# Editing a minibinder against adenylate kinase

A tryptophan on a helix marks this site on adenylate kinase from the Terrabacteria group. Around it lie tyrosines, leucines, prolines and charged side chains, facing a helical minibinder of 63 residues.

Target sequence: MERIAIVGSSGAGKSSLGRALRDITGLPLHYLDMVWHLPDGSHVAPERFDAEHAAIVAQPRWIIDGTYLRTLPERLERADTVFLLSLPTQECLDAVRSRIGRPREDLPWKETELDPEFERYVMEFREKKEPLVREALKRRPATCQLVELSSRAEIAAYLSRMERESHAATAAVATAATSATDQAGTRSKASP

Starting binder: MKYSKEEREEIAEFMLSNAEKAGEFFGGDEIFQKLMKKMKKNRDALSDEEFETLKDFYMILIF

Backbone model:
């Protein structure tokens, strides 16, 4: 995995998945919410968002956290993996409500209350937005693998599997390096 | 009115400036096409409810 896109509803755990993948893979993590939103609660012009988004997408290695459907096709052209987090609506609502009043790495300001309009968009994501995300995913290149995760348990199981595979690869490299060192050390010990 | 006159004009300008991209996603949606055609002809033709419905299509694209 060299270029990973993560899409899904607010509250579905995209940013948490992105951070876990960053820790496992070492890929740089970009939050599209940090590109769009300004600390005062306003946002950049769409043209500035598009330019910054294109610059990130052009890089050889990345994790991009965010749906941002308008620009999703551009990410899908270069991603080797796309994660769709399709969690139940109530879980997404519970998650967005639970982070009110907390600072976040993925947002440049602290939410002090839940905007009713934003809440409505989370409530409606599965019915109104997710089908369009899925249509875009159908058009992805064959080189882009889709990983669909539909529960927090599935996300946890996927990450545990990746961690075991990464740990096994690291252990195999360390074993090979130890064997090479032991051969070198044995020859050194045989010297006077 | 849910929006001030200035806010409604800013939102309308955003929607018109992004109409081609929105058409790529919603071009087959009869409600979107009807409302978009109506607004392109006259920005003030949409009722508050119609304007909000059209804005909701665009909010899908932003996030």
């Amino acid at each position: 995995m060299e270029r990973i896109a993560i899409v899904g509803s607010s509250g579905a755990g995209k940013s948490s998945l992105g951070r876990a993948l960053r820790d496992i893979t070492g890929l740089p993590l970009h939050y599209l919410d940090m590109v769009w939103h300004l600390p005062d609660g306003s946002h950049v012009a769409p043209e500035r968002f598009d330019a910054e988004h294109a610059a990130i997408v052009a890089q050889p290695r990345w994790i991009i956290d965010g749906t941002y459907l308008r620009t999703l096709p551009e990410r899908l052209e270069r991603a080797d993996t796309v994660f769709l987090l399709s969690l139940p609506t109530q879980e997404c609502l519970d998650a967005v409500r639970s982070r009110i009043g907390r600072p976040r790495e993925d947002l440049p300001w602290k939410e002090t209350e839940l905007d009713p309009e934003f809440e409505r968009y989370v409530m409606e994501f599965r019915e109104k937005k997710e089908p369009l995300v899925r249509e875009a995913l159908k058009r992805r290149p064959a080189t882009c693998q889709l990983v669909e995760l539909s529960s927090r348990a599935e996300i946890a199981a996927y990450l545990s599997r990746m961690e075991r595979e990464s740990h096994a690869a690291t252990a195999a490299v360390a074993t090979a390096a130890t064997s090479a060192t032991d051969q070198a050390g044995t020859r050194s010990k045989a010297s006077p | 009115m849910k929006y001030s006159k200035e806010e409604r004009e800013e939102i309308a300008e955003f929607m018109l400036s992004n109409a081609e991209k929105a058409g790529e996603f919603f071009g087959g949606d009869e409600i979107f096409q009807k409302l978009m055609k109506k607004m392109k002809k006259n920005r003030d033709a949409l009722s508050d409810e119609e304007f909000e419905t059209l804005k909701d299509f665009y909010m899908i694209l932003i996030f």

All structures and binding changes here are computed by a model, not measured. Each design is built on, and compared with, the best one so far, called the template. Edits always refer to binder residues.

## 1. F25Q

Binder F25, on the first helix, rests against target L69, R70 and P73. Is the F25Q variant predicted to hold onto the target as well as before?

No, it is predicted to hold on less well, and the template stays. The model finds no reliable placement for it. Glutamine's polar amide is probably a poor substitute for a ring against leucine and proline.

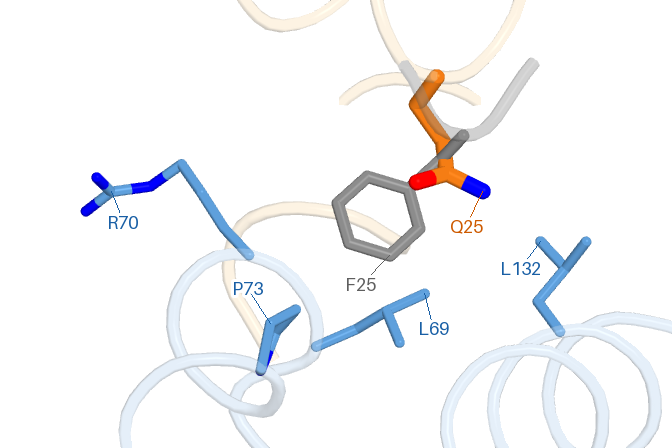
F25Q near target L69, R70, P73 and L132, with the old side chain gray, the new one orange and target residues blue. These views use one predicted model apiece and draw its polar contacts as dashes; the text goes by what most predictions agree on, which may be fewer bonds.

## 2. F14L

Binder F14, also on the first helix, leans on target P46. Going by the prediction, is F14L something I'd regret ordering?

No, predicted binding improves greatly, and this design becomes the template. Leucine still meets P46. Binder E10 gains a hydrogen bond to target H43, N18 reaches target R70, and K55 lies against target E117, while binder E52 no longer sits close to that like charge. Binder I60 loses its backbone hydrogen bond to target K129, and L61 its packing on target L69. The smaller side chain may let this particular binder settle differently.

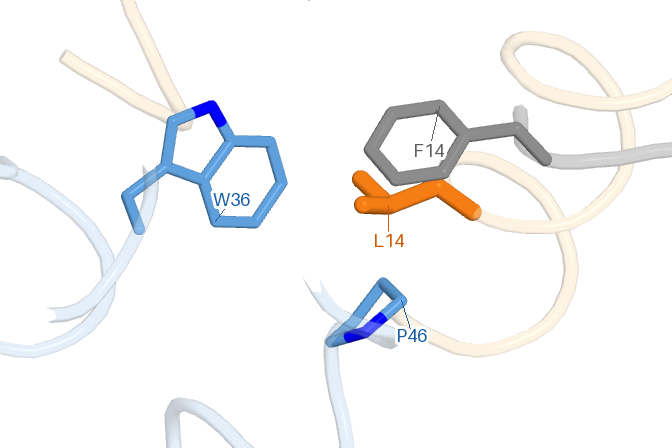
F14L beside target W36 and P46.

## 3. F63Q

Binder F63, the last residue, nestles against target W36 and Y68, while its backbone hydrogen-bonds to target Y68 and K129. Does F63Q confer improved recognition of the target in the model?

No, predicted recognition worsens sharply, and the edit is dropped. No dependable complex emerges. Glutamine has the same backbone, so the likely cause is the loss of a hydrophobic side chain against the target's aromatic rings.

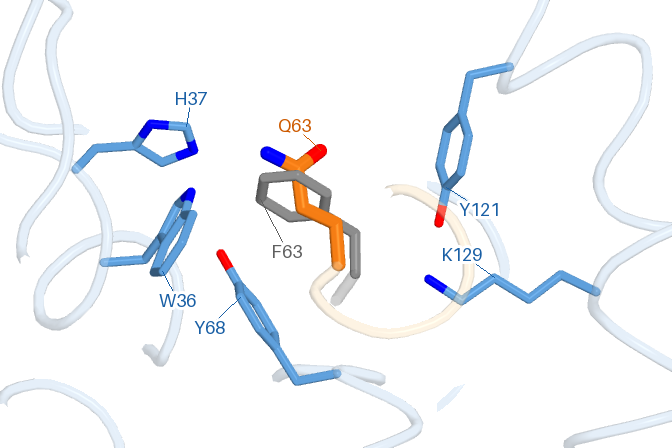
F63Q among target W36, H37, Y68, Y121 and K129.

## 4. Y3Q/Y58S/I62Y/F63L

Binder Y3 grazes target E117, and Y58 grazes target W36 and H43. Binder I62 contacts target W36 and R70, and F63 contacts target W36 and Y68. Is Y3Q/Y58S/I62Y/F63L expected to strengthen the binder's hold?

No, predicted binding stays roughly where it was, so the template stands. Binder Q3 and S58 make no lasting contact, while Y62 keeps its predecessor's partners and adds target P46. Binder L63 preserves both the packing and the backbone hydrogen bonds. This suggests that a nonaromatic hydrophobe can serve at the terminus, although the accompanying edits could mask a cost.

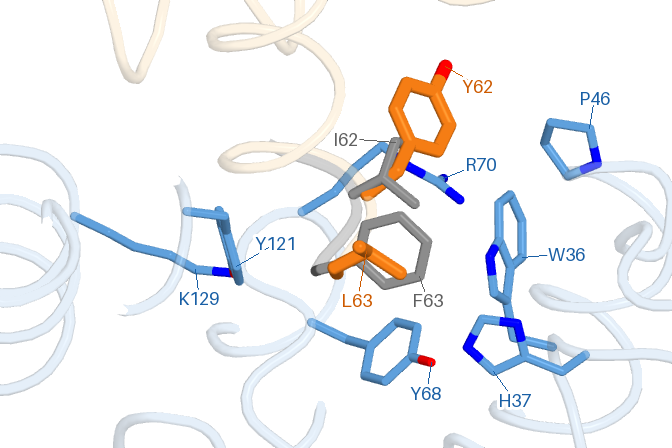
F63L and I62Y with target W36, P46, Y68, R70 and K129.

## 5. L61F

Binder L61, on the third helix, lies against target R70, and their backbones share a hydrogen bond. For predicted binding, is L61F an upgrade or a downgrade?

A large predicted downgrade, and the template is unchanged. Phenylalanine keeps both interactions, but binder K21, K55 and I62 lose their packing on target R70, E117 and W36, respectively. Binder E52 again approaches the like charge of target E117. The cost may come from these shifts elsewhere, since the local contacts do not explain it.

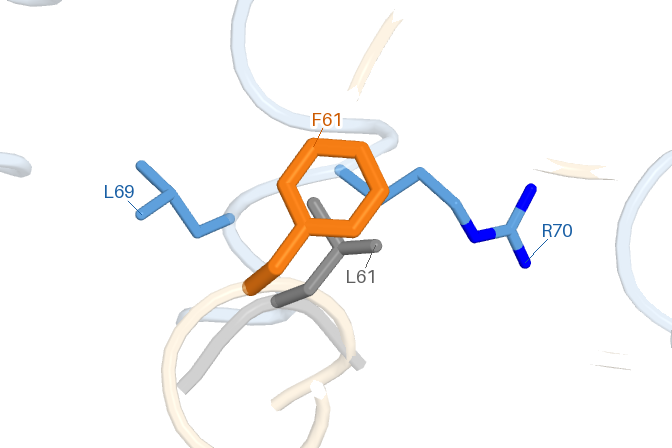
L61F next to target L69 and R70.

## 6. E52R

Binder E52, on the third helix, only brushes target R120. Is the E52R variant predicted to hold on as well as before?

Yes, and even better in the model, making it the new template. Binder R52 sits near the like charge of target R120, which does not explain a gain. Elsewhere, binder Y3 forms a hydrogen bond to target E117, and the backbone of I60 regains its bond to target K129. Removing a negative charge from the neighborhood of E117 may help, but that is an inference.

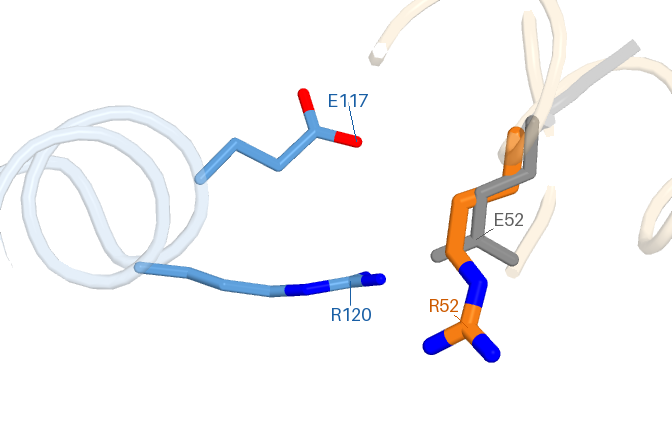
E52R near target E117 and R120.

## 7. M59G

Binder M59, on the third helix, rests on target Y121. Would the model have me regret ordering M59G?

Probably, since predicted binding gets much worse, and methionine stays. The variant cannot be placed with confidence. Glycine leaves nothing to cover the tyrosine ring and also tends to loosen helices, so either effect could be responsible.

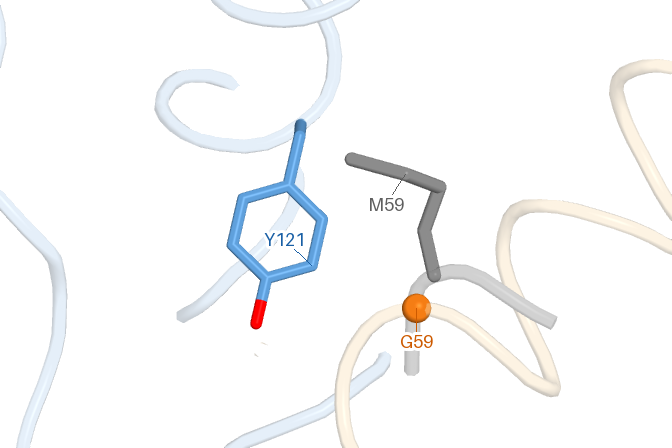
M59G beside target Y121.

## 8. F25Y/F26P/D56L/F63Y

Binder F25 touches target L69 and P73, and F26 touches target L132. Binder D56 forms a salt bridge with target R120, close to the like charge of target E124. Binder F63 contacts target W36, H37 and Y68. Does F25Y/F26P/D56L/F63Y improve predicted recognition?

No, predicted recognition is far worse, with no trustworthy binding arrangement, and none of these edits is kept. Proline can disrupt a helix, leucine cannot form a salt bridge, and the tyrosines bring hydroxyls to largely nonpolar contacts. Any of these could matter, and this design cannot separate them.

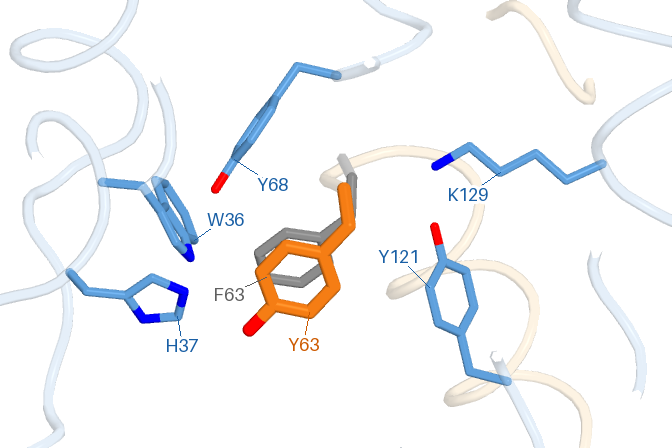
F63Y among target W36, H37, Y68, Y121 and K129.

## 9. L61F

In the template that now carries E52R, binder L61 still lies against target R70, with a hydrogen bond between their backbones. Is L61F predicted to strengthen the hold here?

No, predicted binding stays about level, and the edit is not adopted. Binder F61 keeps the same contacts, and K21 gains a hydrogen bond to the backbone of target R70. The templates here and in design 5 differ only at binder position 52, so the effect of this ring appears to depend on its context.

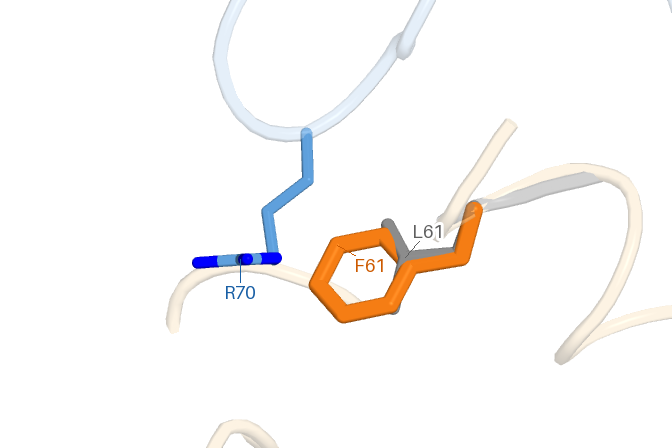
L61F next to target R70.

## 10. L14F

Binder L14 sits against target P46, and L14F restores the starting residue. Is this variant a predicted upgrade or downgrade?

Neither, as the model sees a sideways move, so leucine remains. Binder F14 contacts target P46 and also R70. The large gain in design 2 therefore seems specific to that background, and either hydrophobe suits the proline once E52R is present.

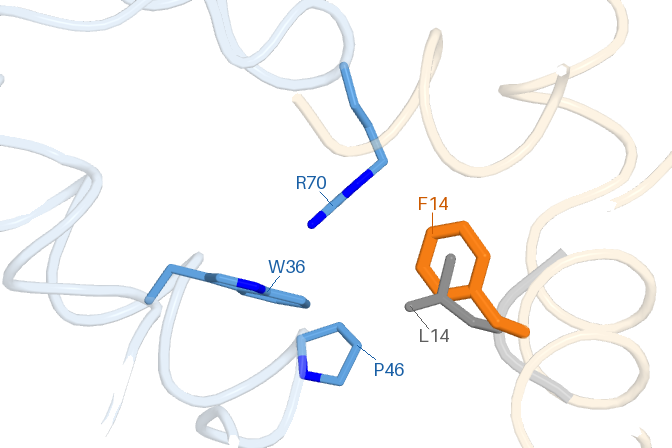
L14F near target W36, P46 and R70.

## 11. K34T

Binder K34, on the second helix, has no persistent partner on the target. Is the K34T variant expected to hold on as well as before?

Yes, about as well by the prediction, and the template stays. Threonine makes no lasting contact either, which is probably why losing the charge matters so little.

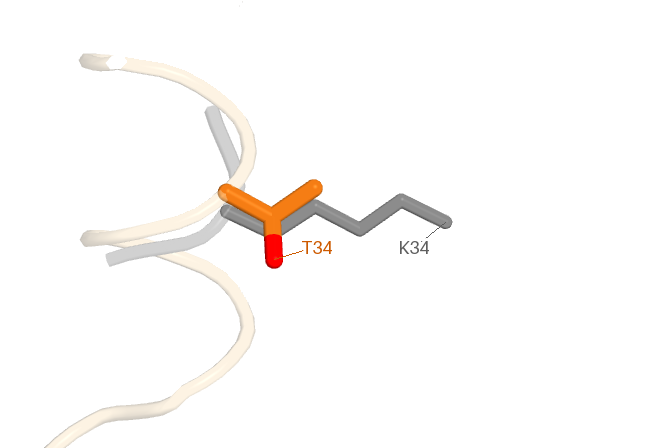
K34T on the binder, with no target residue close enough to draw.

## 12. F63Q

Binder F63 now contacts target W36, H37 and Y68, with backbone hydrogen bonds to target Y68 and K129. On this template, is F63Q an order I'd expect to regret?

Probably, because predicted binding falls steeply, and phenylalanine is retained. This time the model does place the variant. Binder Q63 keeps the backbone bonds and still touches target Y68, but loses W36 and H37. Binder D56 gains a hydrogen bond to target Y121, while E10 loses its bond to target H43 and K55 its packing on target E117. The backbone bonds apparently cannot make up for leaving the tryptophan uncovered.

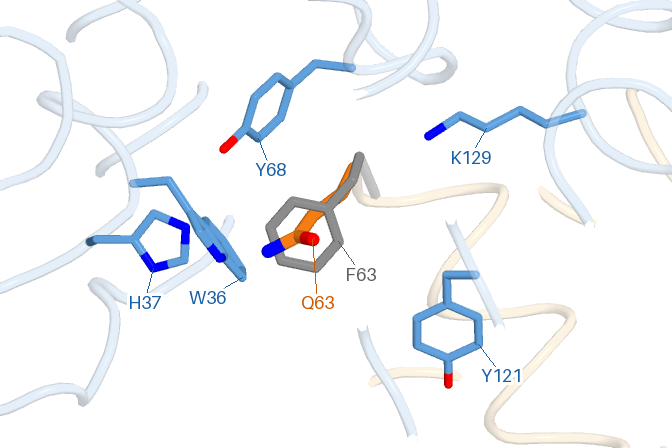
F63Q with target W36, H37, Y68, Y121 and K129.

## 13. N18R/F25M/F26M/I60A

Binder N18 contacts target R70, F25 contacts target L69 and P73, and F26 contacts target L132. Binder I60 lies along target K128 and K129, its backbone hydrogen-bonded to the latter. Does N18R/F25M/F26M/I60A confer better recognition in the model?

No, predicted recognition worsens greatly, and the template stands. There is no convincing complex to inspect. The new arginine might repel target R70, the methionines lack flat rings, and alanine covers less of the lysines' hydrocarbon stems. No single edit can be blamed.

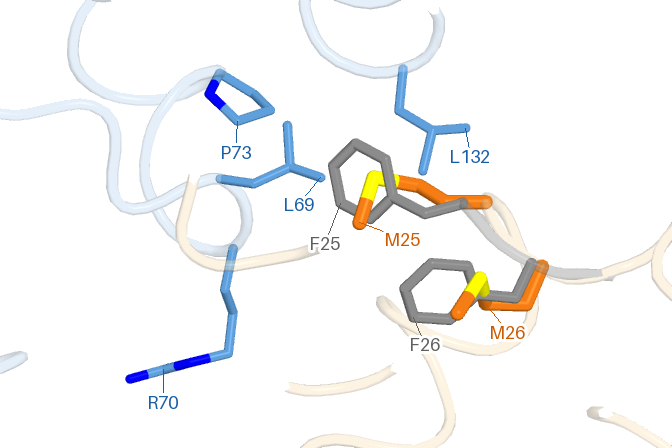
F25M and F26M, laid onto the template's pose, near target L69, R70, P73 and L132.

## 14. F26L/G28K/L61F/I62A

Binder F26 touches target L132, while G28, in a loop, has no regular partner. Binder L61 packs and pairs backbones with target R70, and I62 touches target W36. Is F26L/G28K/L61F/I62A predicted to strengthen the hold?

Yes, it strengthens predicted binding and becomes the template. Binder L26 and F61 keep their predecessors' contacts, K28 finds no lasting partner, and A62 only skims target Y68, L69 and R70. Binder D56 gains a hydrogen bond to target Y121, and the backbone of F63 now pairs with target L69. Binder K55 loses its packing on target E117, but like-charge approaches also disappear, between binder E7 and target E117 and between binder D56 and target E124. A smaller residue 62 may let the terminus reseat, though the credit belongs to the set.

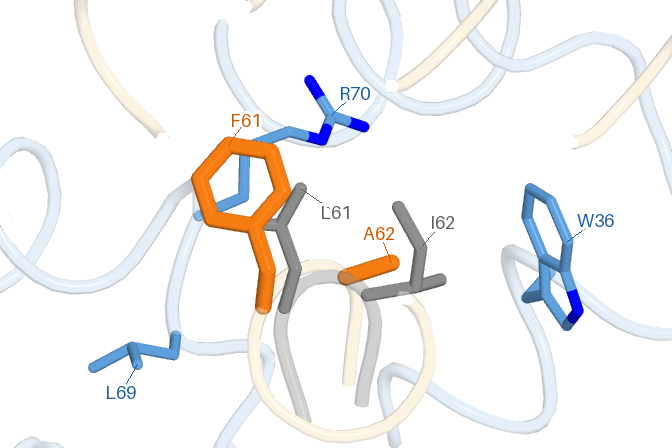
L61F and I62A near target W36, L69 and R70.

## 15. F63Q

In this template, binder F63 rests on target W36 and Y68, and its backbone bonds to target L69 and K129. Is F63Q now a predicted upgrade or downgrade?

A severe predicted downgrade, so the edit is discarded. The model cannot settle on a binding arrangement. As in designs 3 and 12, a polar amide seems unable to replace hydrophobic packing here.

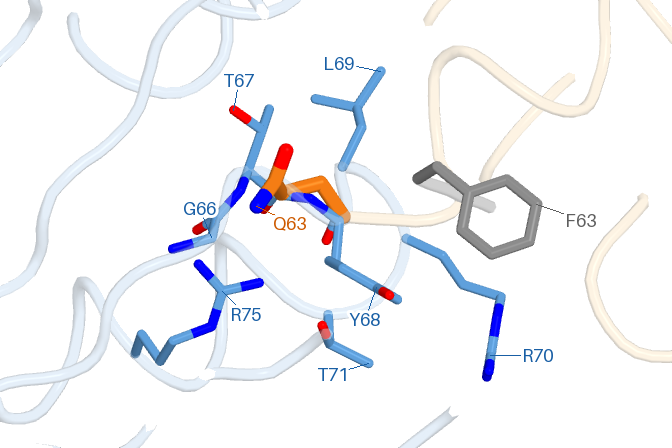
F63Q, laid onto the template's pose, near target T67, Y68, L69 and R70.

## 16. Q33N

Binder Q33, on the second helix, makes no consistent contact with the target. Is the Q33N variant predicted to hold on as well as before?

Yes, about as well in the model, and the template is kept. Asparagine also finds no lasting partner, so shortening the side chain probably matters little. Binder L14 picks up a contact with target R70, without a clear benefit.

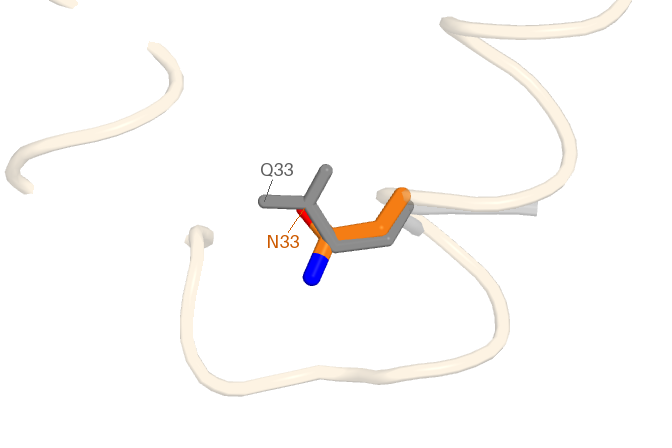
Q33N on the binder, with no target residue close enough to draw.

## The resulting binder

The best overall is design 14, which carries F14L/F26L/G28K/E52R/L61F/I62A. Its predicted binding is far better than the starting binder's, and its interface is modelled with confidence.

Final binder: MKYSKEEREEIAELMLSNAEKAGEFLGKDEIFQKLMKKMKKNRDALSDEEFRTLKDFYMIFAF

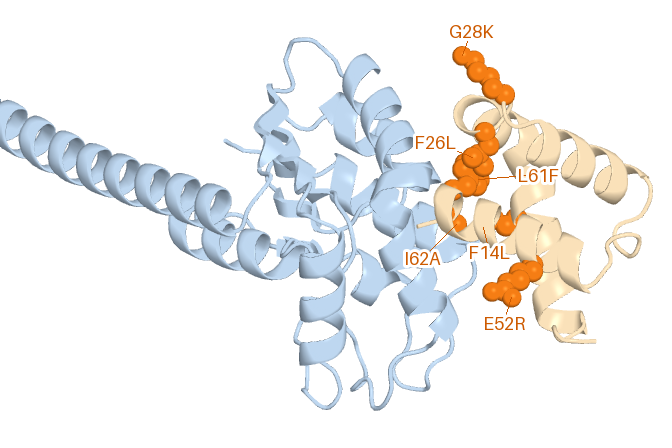
The final complex, with the target pale blue, the binder pale orange and side chains that differ from the start as orange spheres.

## What this target wants

The predictions favor a hydrophobic residue at binder position 63, covering target W36 and Y68 while its backbone bonds to the target. Phenylalanine serves, and leucine is tolerated alongside other edits. They also favor binder F25 against target L69, P73 and A136, and M59 against target Y121. Leucine or phenylalanine can fill binder position 14 at target P46 and position 26 at target L132. Binder I60 lines target K128 and K129, and residue 61 meets target R70, where phenylalanine's value depends on context.

Polar contacts surround this core. Binder D56 pairs with target R120 and Y121, K55 and Y3 with target E117, E10 with target H43, and K21 with the backbone of target R70. These are modelled contacts whose individual worth is untested. Arginine is favored over glutamate at binder position 52, despite nearby target R120.

The predictions argue against glutamine at binder positions 25 and 63, glycine at 59, and the combined edits of designs 8 and 13, which each alter several interface residues at once. The edits at binder positions 33 and 34, away from the target, make little predicted difference.